# A tryptophan, some loops and a minibinder

A tryptophan sits in one of the loops of a cysteine-rich CPCC domain-containing protein from Pseudomonadota, its broad aromatic ring within reach of a partner. That protein is our target, and the partner is a 94-residue minibinder. Every structure and binding outcome here comes from computation, and none has been measured.

Target sequence: MTHDTKFPCPCCGYRVHDREPGFNQVCPICGWEDDLTQLRFARMPGSSNTVSLEEAQLNFRDYGASERRSIGNTRTPVEGEIRDDGWRPIDPSRDNIEQPVRGIAYGDSYPWPDTTVLYYWRMSYWRRVVG

Starting binder: SVLDEVVRRVKRYLPGMGPAQVERAQNHFVRTAERHGMSIEEVDRAVRGGATPEERETLEAIFEDYAERTANNPELDDEAQEALKEDVLGIVRR

Predicted starting complex, target first:
């Protein structure tokens, strides 16, 4: 069974993706496109997804899709699709979400080769604040 | 291919793109095309072999959508964002 090897969609938390973050796989549950930039800069809109990850999570809670254009292309989770351990929506009081500075080259500063440390809800989050 | 040309133009503005970032950019373009109803094979043929008026309208929408979203990148200042958009749109304006 491959569910433990599936990667979570950060918008809805379900382990649905066959690849690590950033290969633009579309979440079949909520419609979020798995955009690496929008995972790192989770308040940044207007990349692969019109809305930011933070906004997409609120939309999913409110109407079951990451954004309105995705409404016709969502579904409920099927048996065996589980949420990542500890997944929850972004909490601004807890989560140290990175804010980009315009004009800074970020390509080499991504946590290659393990981009899963961008998952803000995991203990392995690279920007986790101690205390 | 159209993917090679798209990546070549994007890399002018994001020269630190290694193989993994190239693959991600290609996947983003493919998903954008699919969102507008064209497979990557259809896009490549239409760009290379001449598009019908209907295909041309769809291609312009695909490239505009992709160019805007790709240019909205924190690594790029406003001038570079506009330059990237114009450069990528140039693929279909020929």
């Amino acid at each position: 069974m491959t569910h433990d090897t599936k990667f979570p969609c950060p918008c809805c938390g379900y382990r649905v993706h066959d690849r690590e973050p950033g290969f633009n796989q579309v979440c079949p549950i909520c419609g979020w496109e798995d955009d690496l930039t929008q995972l790192r800069f989770a308040r940044m809109p207007g990349s692969s997804n019109t809305v930011s990850l933070e906004e997409a999570q609120l939309n999913f809670r409110d109407y079951g899709a990451s954004e309105r254009r995705s409404i016709g292309n969502t579904r409920t989770p099927v048996e065996g699709e589980i949420r990542d351990d500890g997944w929850r929506p972004i909490d601004p009081s807890r989560d140290n979400i990175e804010q980009p500075v315009r004009g800074i080259a970020y390509g080499d500063s991504y946590p290659w080769p393990d981009t899963t440390v961008l998952y803000y809800w995991r203990m392995s989050y690279w920007r986790r604040v101690v205390g | 291919s159209v993917l090679d040309e798209v990546v070549r133009r994007v890399k002018r503005y994001l020269p630190g793109m290694g193989p993994a970032q190239v693959e991600r950019a290609q996947n983003h373009f493919v998903r954008t095309a699919e969102r507008h109803g064209m497979s990557i094979e259809e896009v490549d043929r239409a760009v290379r072999g001449g598009a019908t008026p209907e295909e041309r309208e769809t291609l312009e929408a695909i490239f505009e959508d992709y160019a805007e979203r790709t240019a909205n990148n924190p690594e790029l200042d406003d001038e570079a964002q506009e330059a990237l958009k114009e450069d990528v749109l140039g693929i279909v304006r020929r």

The tryptophan is target W112. In the starting model, the binder's second helix lies against it and runs past target F23 and E33. The fourth helix meets the target loop around S47, and the binder loop that follows reaches the stretch from target P100 to G107.

Each step makes one or more swaps in the parent, the best design so far. Residues belong to the binder unless marked as the target's, which matters because both chains have an R69.

## The second helix and the 75 loop

Step 1 combines E23R, R24L, R35Y and L76D. E23 forms a salt bridge with target R19, and R35 forms one with target E33. R24 hydrogen-bonds to the backbone of target P21 and G22 while lying against target F23, L36 and W112, and L76 bonds through its backbone to target R102. Predicted binding falls far behind the parent's, and the model cannot place the variant reliably. Losing salt bridges and backbone bonds together is a plausible cause, though no single swap can be blamed.

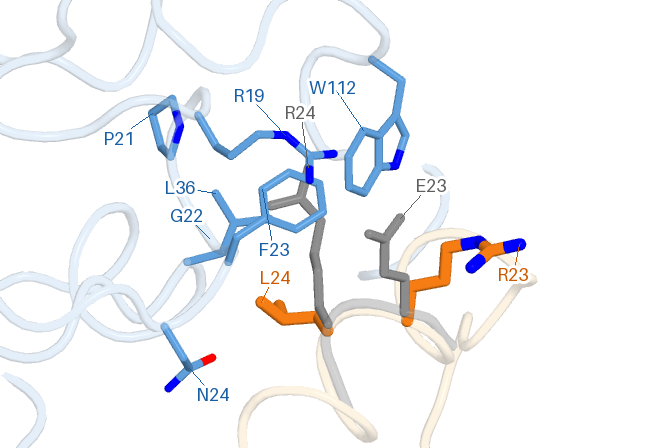
R24L and E23R overlaid on the parent's pose near target R19, F23 and W112, with old side chains gray, new ones orange and target residues blue. Only one of the repeated predictions is pictured each time, with dashes for its possible hydrogen bonds; the description keeps to bonds found in a majority of the models.

Step 2 is E75M. The glutamate rests against target I104, A105 and Y106 and hydrogen-bonds to the backbone of target Y106 and G107. The swap severely compromises predicted affinity, leaving no trustworthy pose. Methionine has similar reach but no carboxylate, so those backbone bonds probably matter more than hydrophobic contact here.

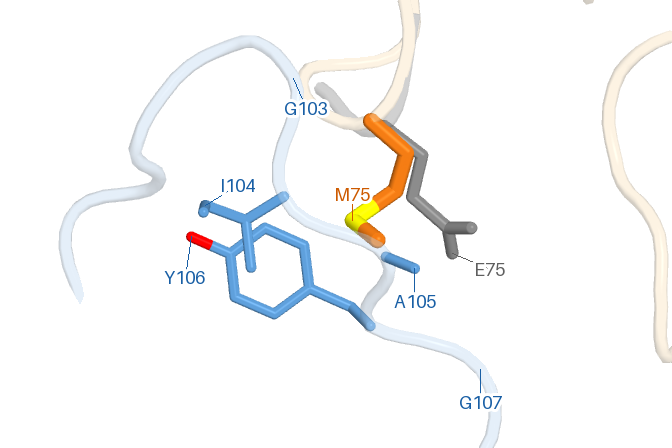
E75M overlaid on the parent's pose beside target I104 to G107.

Step 3 tries E75D, replacing the same glutamate with an acid one carbon shorter. Modelled binding is better, and this becomes the parent. D75 keeps the bonds to target Y106 and G107 and still touches target A105 and Y106, though no longer I104. Elsewhere, R69 loses its bond to the backbone of target S48. The shorter side chain may hold the same useful carboxylate in place with less flexibility to give up.

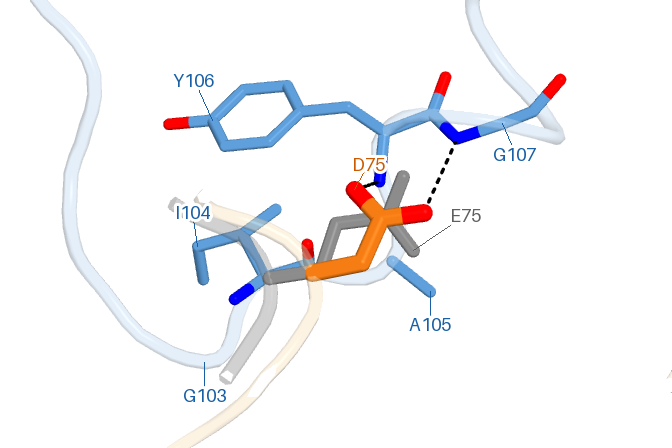
E75D beside target A105, Y106 and G107.

## P74 and the arginines along the helices

Step 4 makes R31L, R69Q, P74A and L76D. R31 lies against target V26 and E33, R69 hydrogen-bonds to target T50 and the backbone of target S47, and L76 only grazes target R102 and G103. P74 nestles among target T37, F41, M44, P100 and Y106. The set appears to cut predicted binding sharply, and no dependable pose emerges. Alanine would fill less of the proline's largely hydrophobic pocket, but the other swaps could share the blame.

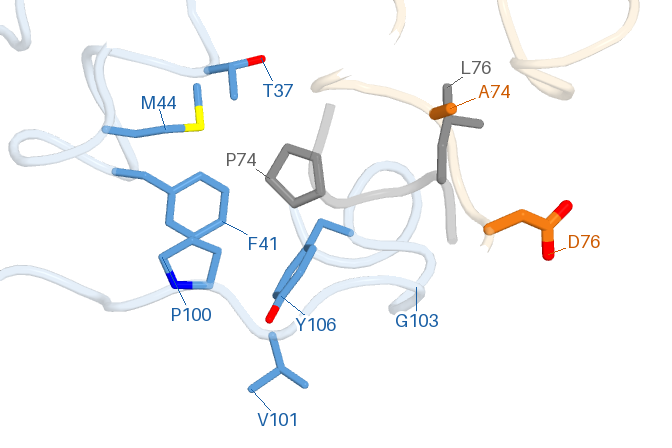
P74A and L76D overlaid on the parent's pose near target F41, M44, P100 and Y106.

Step 5 pairs A20L with R31E. A20 just brushes target F23, while R31 contacts target V26 and E33. Computed affinity turns out much lower, with the binder's position uncertain. A glutamate beside target E33 could be repelled, and the larger leucine might also crowd its surroundings.

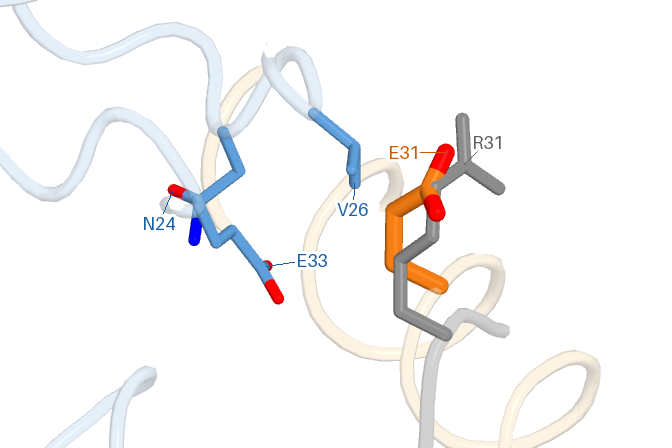
R31E with target N24, V26 and E33.

Step 6 brings H28Q, R69K, P74Y and Q81Y. H28 touches target S48, R69 bonds to target S47 and T50, P74 fills its pocket, and Q81 hydrogen-bonds to target R102. Predicted binding trails the parent's by a wide margin, without a credible pose. Tyrosine may be too large for the pocket, and lysine cannot copy arginine's hydrogen-bonding geometry, but neither idea is tested alone.

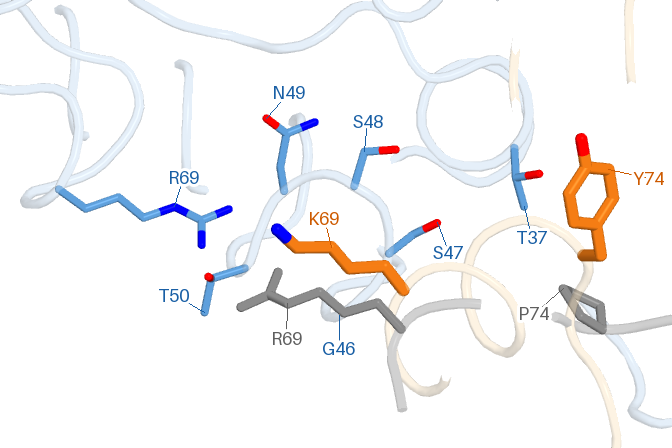
P74Y and R69K overlaid on the parent's pose near target T37, S47 and T50.

Step 7 is R69Y, D75N, L76E and Q81L. R69 and D75 bond to the target loops at S47 and Y106 respectively, while L76 skims target R102 and Q81 bonds to it. Together the swaps badly compromise expected affinity, and the model settles on no clear arrangement. Altering the polar groups that hold two separate target loops may account for it.

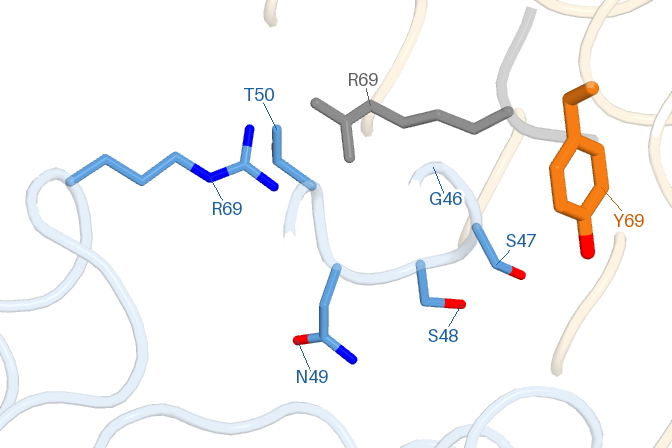
R69Y with target G46 to T50 and target R69.

## The rim of the site

Step 8 makes G16N, in a loop where the glycine has no lasting contact with the target. Modelled binding is essentially unaffected, so the parent stays. The asparagine finds no steady partner either, which fits the result, and R31 slips away from target V26.

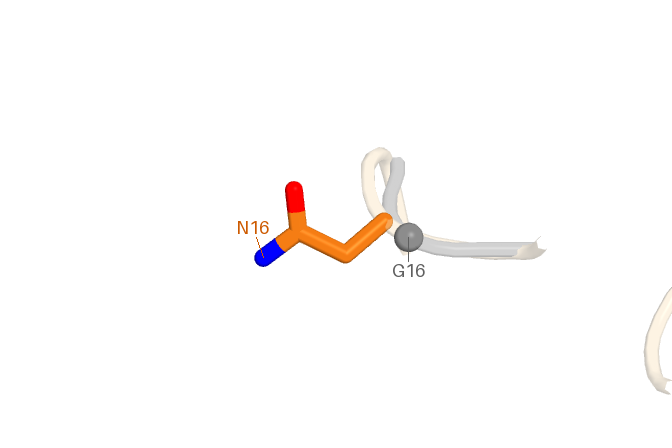
G16N, with no target residue close enough to draw.

Step 9 pairs E68Q with Q81R. E68 makes no steady target contact, and Q81 hydrogen-bonds to target R102. The pair appears to boost predicted binding, and both swaps are carried forward. Q68 stays out of contact, and R81 sits near the like-charged target R102, so the local contacts do not explain the gain. Small shifts elsewhere may contribute. R31 trades contact with target V26 for a bond to the backbone of target N24, and N72 trades a bond to target P45 for one to target R102.

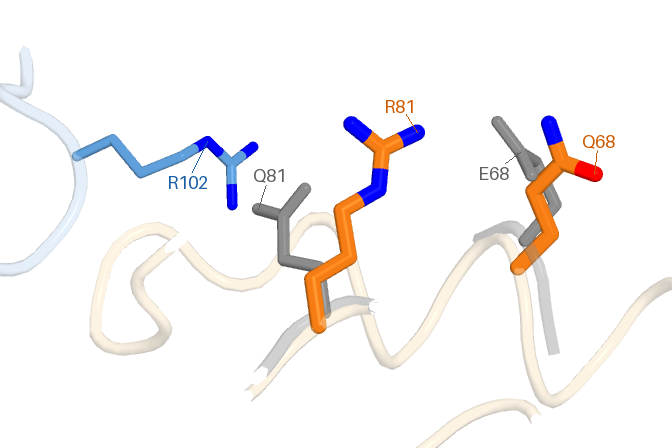
Q81R and E68Q with target R102.

## Charged side chains and their neighbors

Step 10 combines R31M, R35S, R69K and P74L. R31 bonds to the backbone of target N24, R35 pairs with target E33, R69 bonds to target S47 and T50, and P74 occupies its pocket. Computed affinity comes out far lower, and the pose is unreliable. Leucine keeps position 74 hydrophobic but lacks proline's backbone-locking ring. That may matter, although the missing arginines are equally reasonable suspects.

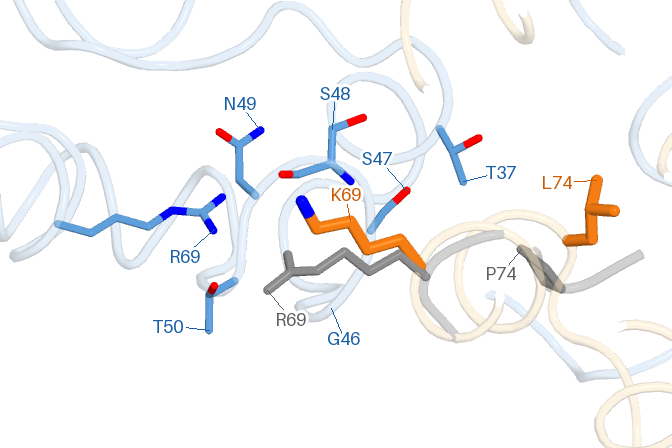
P74L and R69K overlaid on the parent's pose near target T37, S47 and T50.

Step 11 makes E23F and D78S. E23 has its salt bridge to target R19 and leans on target F23, while D78 lightly touches target R102. Predicted binding lags far behind the parent's. The new phenylalanine still meets target F23, but the salt bridge is gone, and S78 has no steady contact. Aromatic contact seems a poor substitute for the charge pair, though removing an acid near target R102 may also hurt.

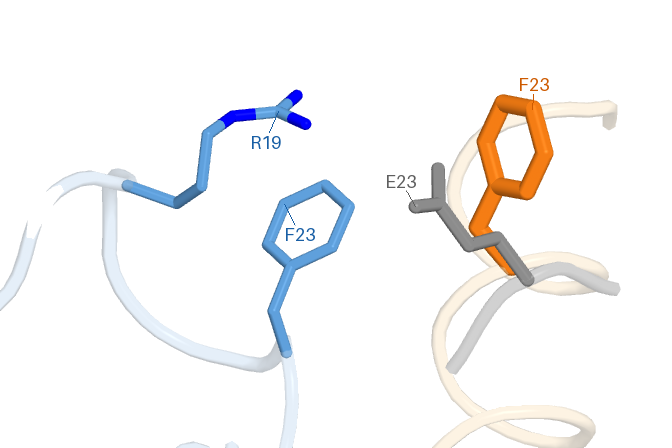
E23F with target R19 and F23.

Step 12 is R24K, D75K, D77W and R81Q. R24 bonds to the backbone of target P21 and G22, D75 bonds to that of target Y106 and G107, and D77 and R81 lie near target R102. The combination deeply compromises modelled affinity and yields no convincing pose. Lysine cannot accept hydrogen bonds as D75 does, and it lacks the flat guanidinium group of R24, so either replacement could be costly.

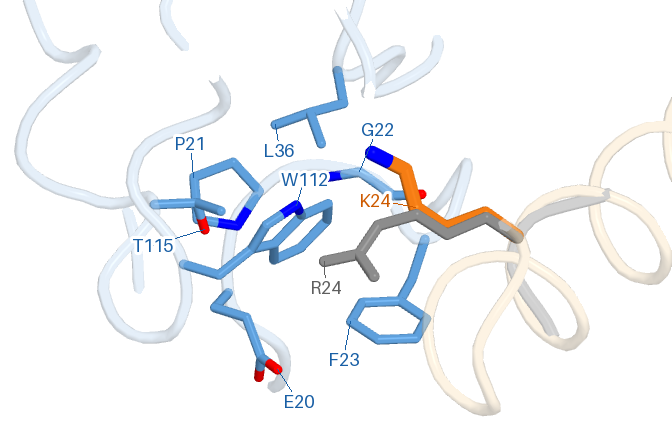
R24K overlaid on the parent's pose near target P21, G22, L36 and W112.

Step 13 pairs G16N with H28M. G16 has no steady partner, and H28 rests on target S48. Under these swaps, predicted binding is worse. N16 now hydrogen-bonds to target D108, but M28 only skims target E33, S47 and S48. A20 gains contact with target W112 and N27 with target N24, while N72 loses its bond to target R102. Since G16N was neutral on an earlier parent, the methionine is the likelier cause.

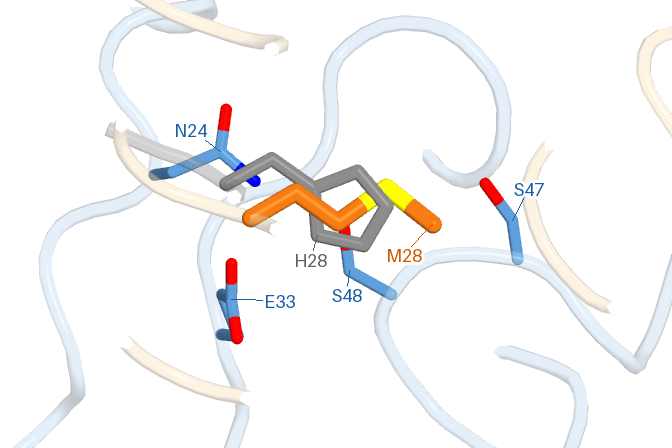
H28M with target N24, E33, S47 and S48.

Step 14 is T70F, at a fourth-helix position with no steady target contact. The swap appears to cause a large drop in predicted binding. F70 makes no steady contact either, but R69 loses its bonds to target S47 and T50, and N72 loses its bond to target G46. New bonds from P74 and D75 evidently do not compensate. The bulky ring probably shifts how this helix sits, so a residue can matter without touching the target.

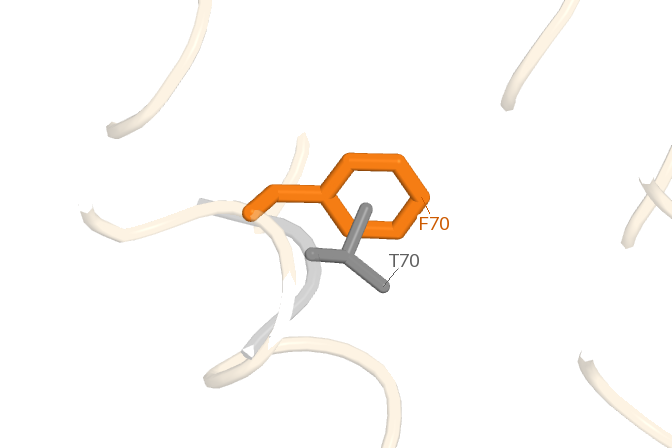
T70F, with no target residue near enough to show.

## The tryptophan patch and the serine loop

Step 15 makes R24D and N73D. R24 spans target G22, F23, L36 and W112 and bonds to the backbone of target P21 and G22, while N73 grazes target R102. Computed affinity turns out much lower. D24 still touches target G22 and bonds to the backbone of target N24, but it no longer reaches the hydrophobic residues and sits near the like-charged target D35. D73 gains a backbone bond to target R102. The lost reach and added repulsion at position 24 are the likelier explanation.

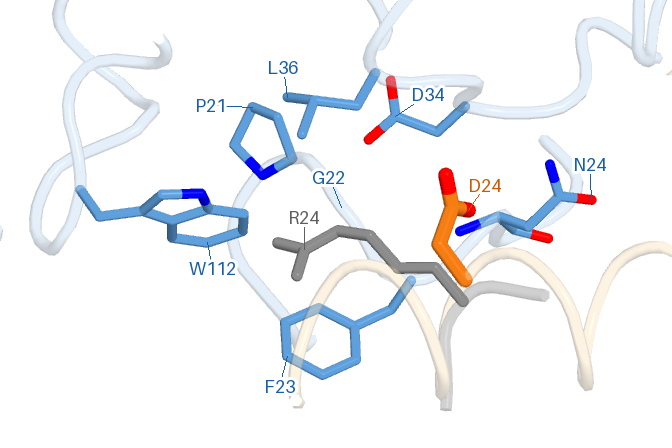
R24D with target G22, F23, N24, L36 and W112.

Step 16 combines G16N, Q21M, R48D and A80T. Of the old residues, only Q21 has a steady contact, against target W112. Predicted binding surpasses the parent's, and all four swaps are kept. M21 lies on the tryptophan, A20 joins it there, and N16 touches and hydrogen-bonds to target D108. D48 and T80 make no steady contact, and L76 loses a backbone bond to target R102. A more hydrophobic cover for the tryptophan is an appealing explanation, but the gain belongs to the set.

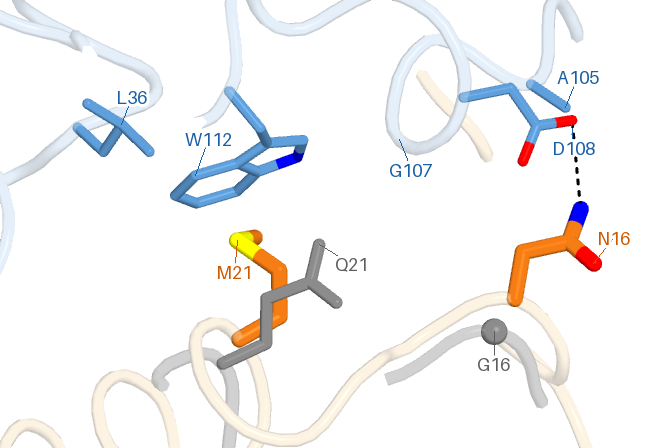
Q21M and G16N with target L36, D108 and W112.

Step 17 is R69V. The arginine bonds to target T50 and the backbone of target S47 and S48, despite sitting near the target's own R69. The swap compromises predicted affinity. Valine touches both serines, but its side chain cannot hydrogen-bond. Contacts also shift along the second helix, where H28 leaves target S48 and R24 trades its hold on target G22 and L36 for a salt bridge to target E20. The bonds from position 69 seem to be worth the nearby like charge.

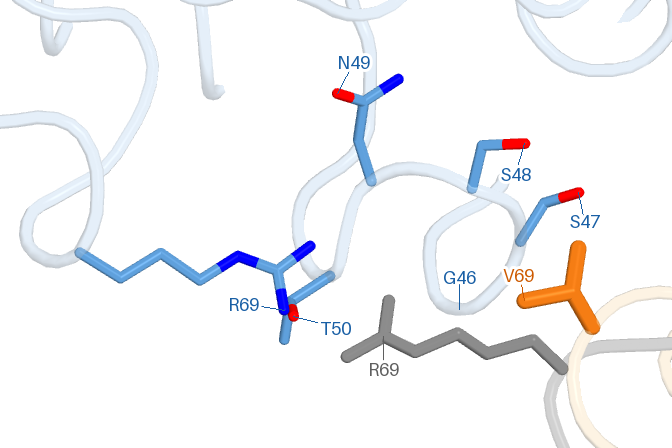
R69V with target S47, S48, T50 and R69.

Step 18 tries H28M alone, replacing the histidine that rests on target S48. Modelled binding is worse. M28 only brushes target N24, S47 and S48, although N27 gains contact with target N24. This supports the reading of step 13, and suggests that histidine's compact, polar ring suits the spot better than a flexible, greasy chain.

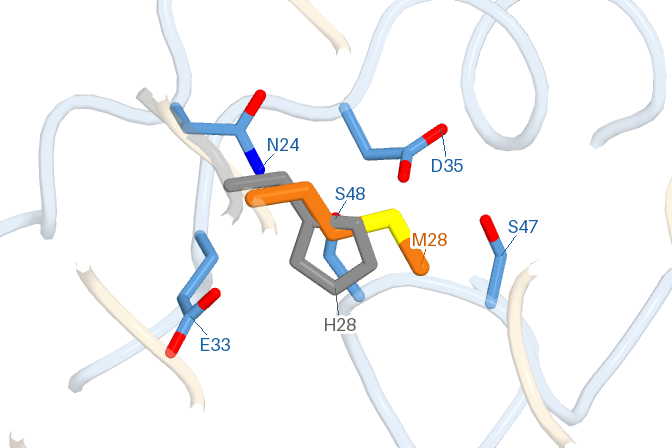
H28M with target N24, E33, S47 and S48.

## What this target wants

The best design comes from step 16 and carries G16N, Q21M, R48D, E68Q, E75D, A80T and Q81R. It is predicted to bind far better than the start, and its modelled interface is confident.

Final binder: SVLDEVVRRVKRYLPNMGPAMVERAQNHFVRTAERHGMSIEEVDRAVDGGATPEERETLEAIFEDYAQRTANNPDLDDETREALKEDVLGIVRR

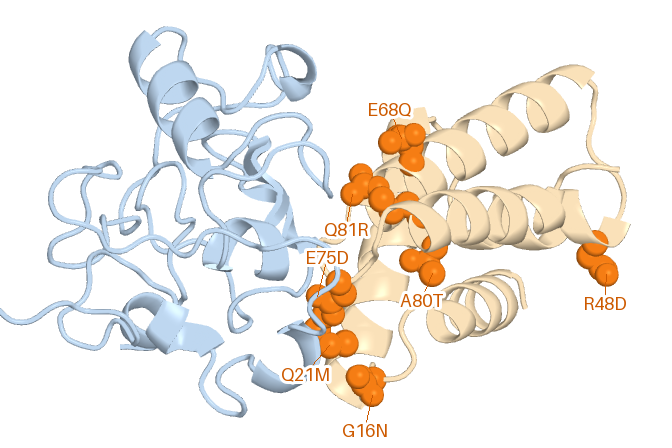
The final complex, with the target pale blue, the binder pale orange and side chains that differ from the start as orange spheres.

The predictions favor a binder that hydrogen-bonds to the exposed backbone of the target's loops. Single swaps give the firmest guidance: an acid at 75, preferably aspartate, for target Y106 and G107; arginine at 69 for target S47, S48 and T50; and histidine at 28 against target S48.

The evidence elsewhere comes from combined swaps and is less certain. It favors proline at 74 in the pocket around target F41, M44 and Y106, and arginine at 24 reaching from the backbone of target P21 and G22 to target W112. It also supports glutamate at 23 for target R19, arginines at 31 and 35 near target E33, methionine at 21 on the tryptophan and asparagine at 16 beside target D108.

The predictions disfavor hydrophobic replacements for the polar side chains at 28, 69 and 75, and a bulky ring at 70. Acids at 24 or 31, facing the target's own acids, also look like choices to avoid.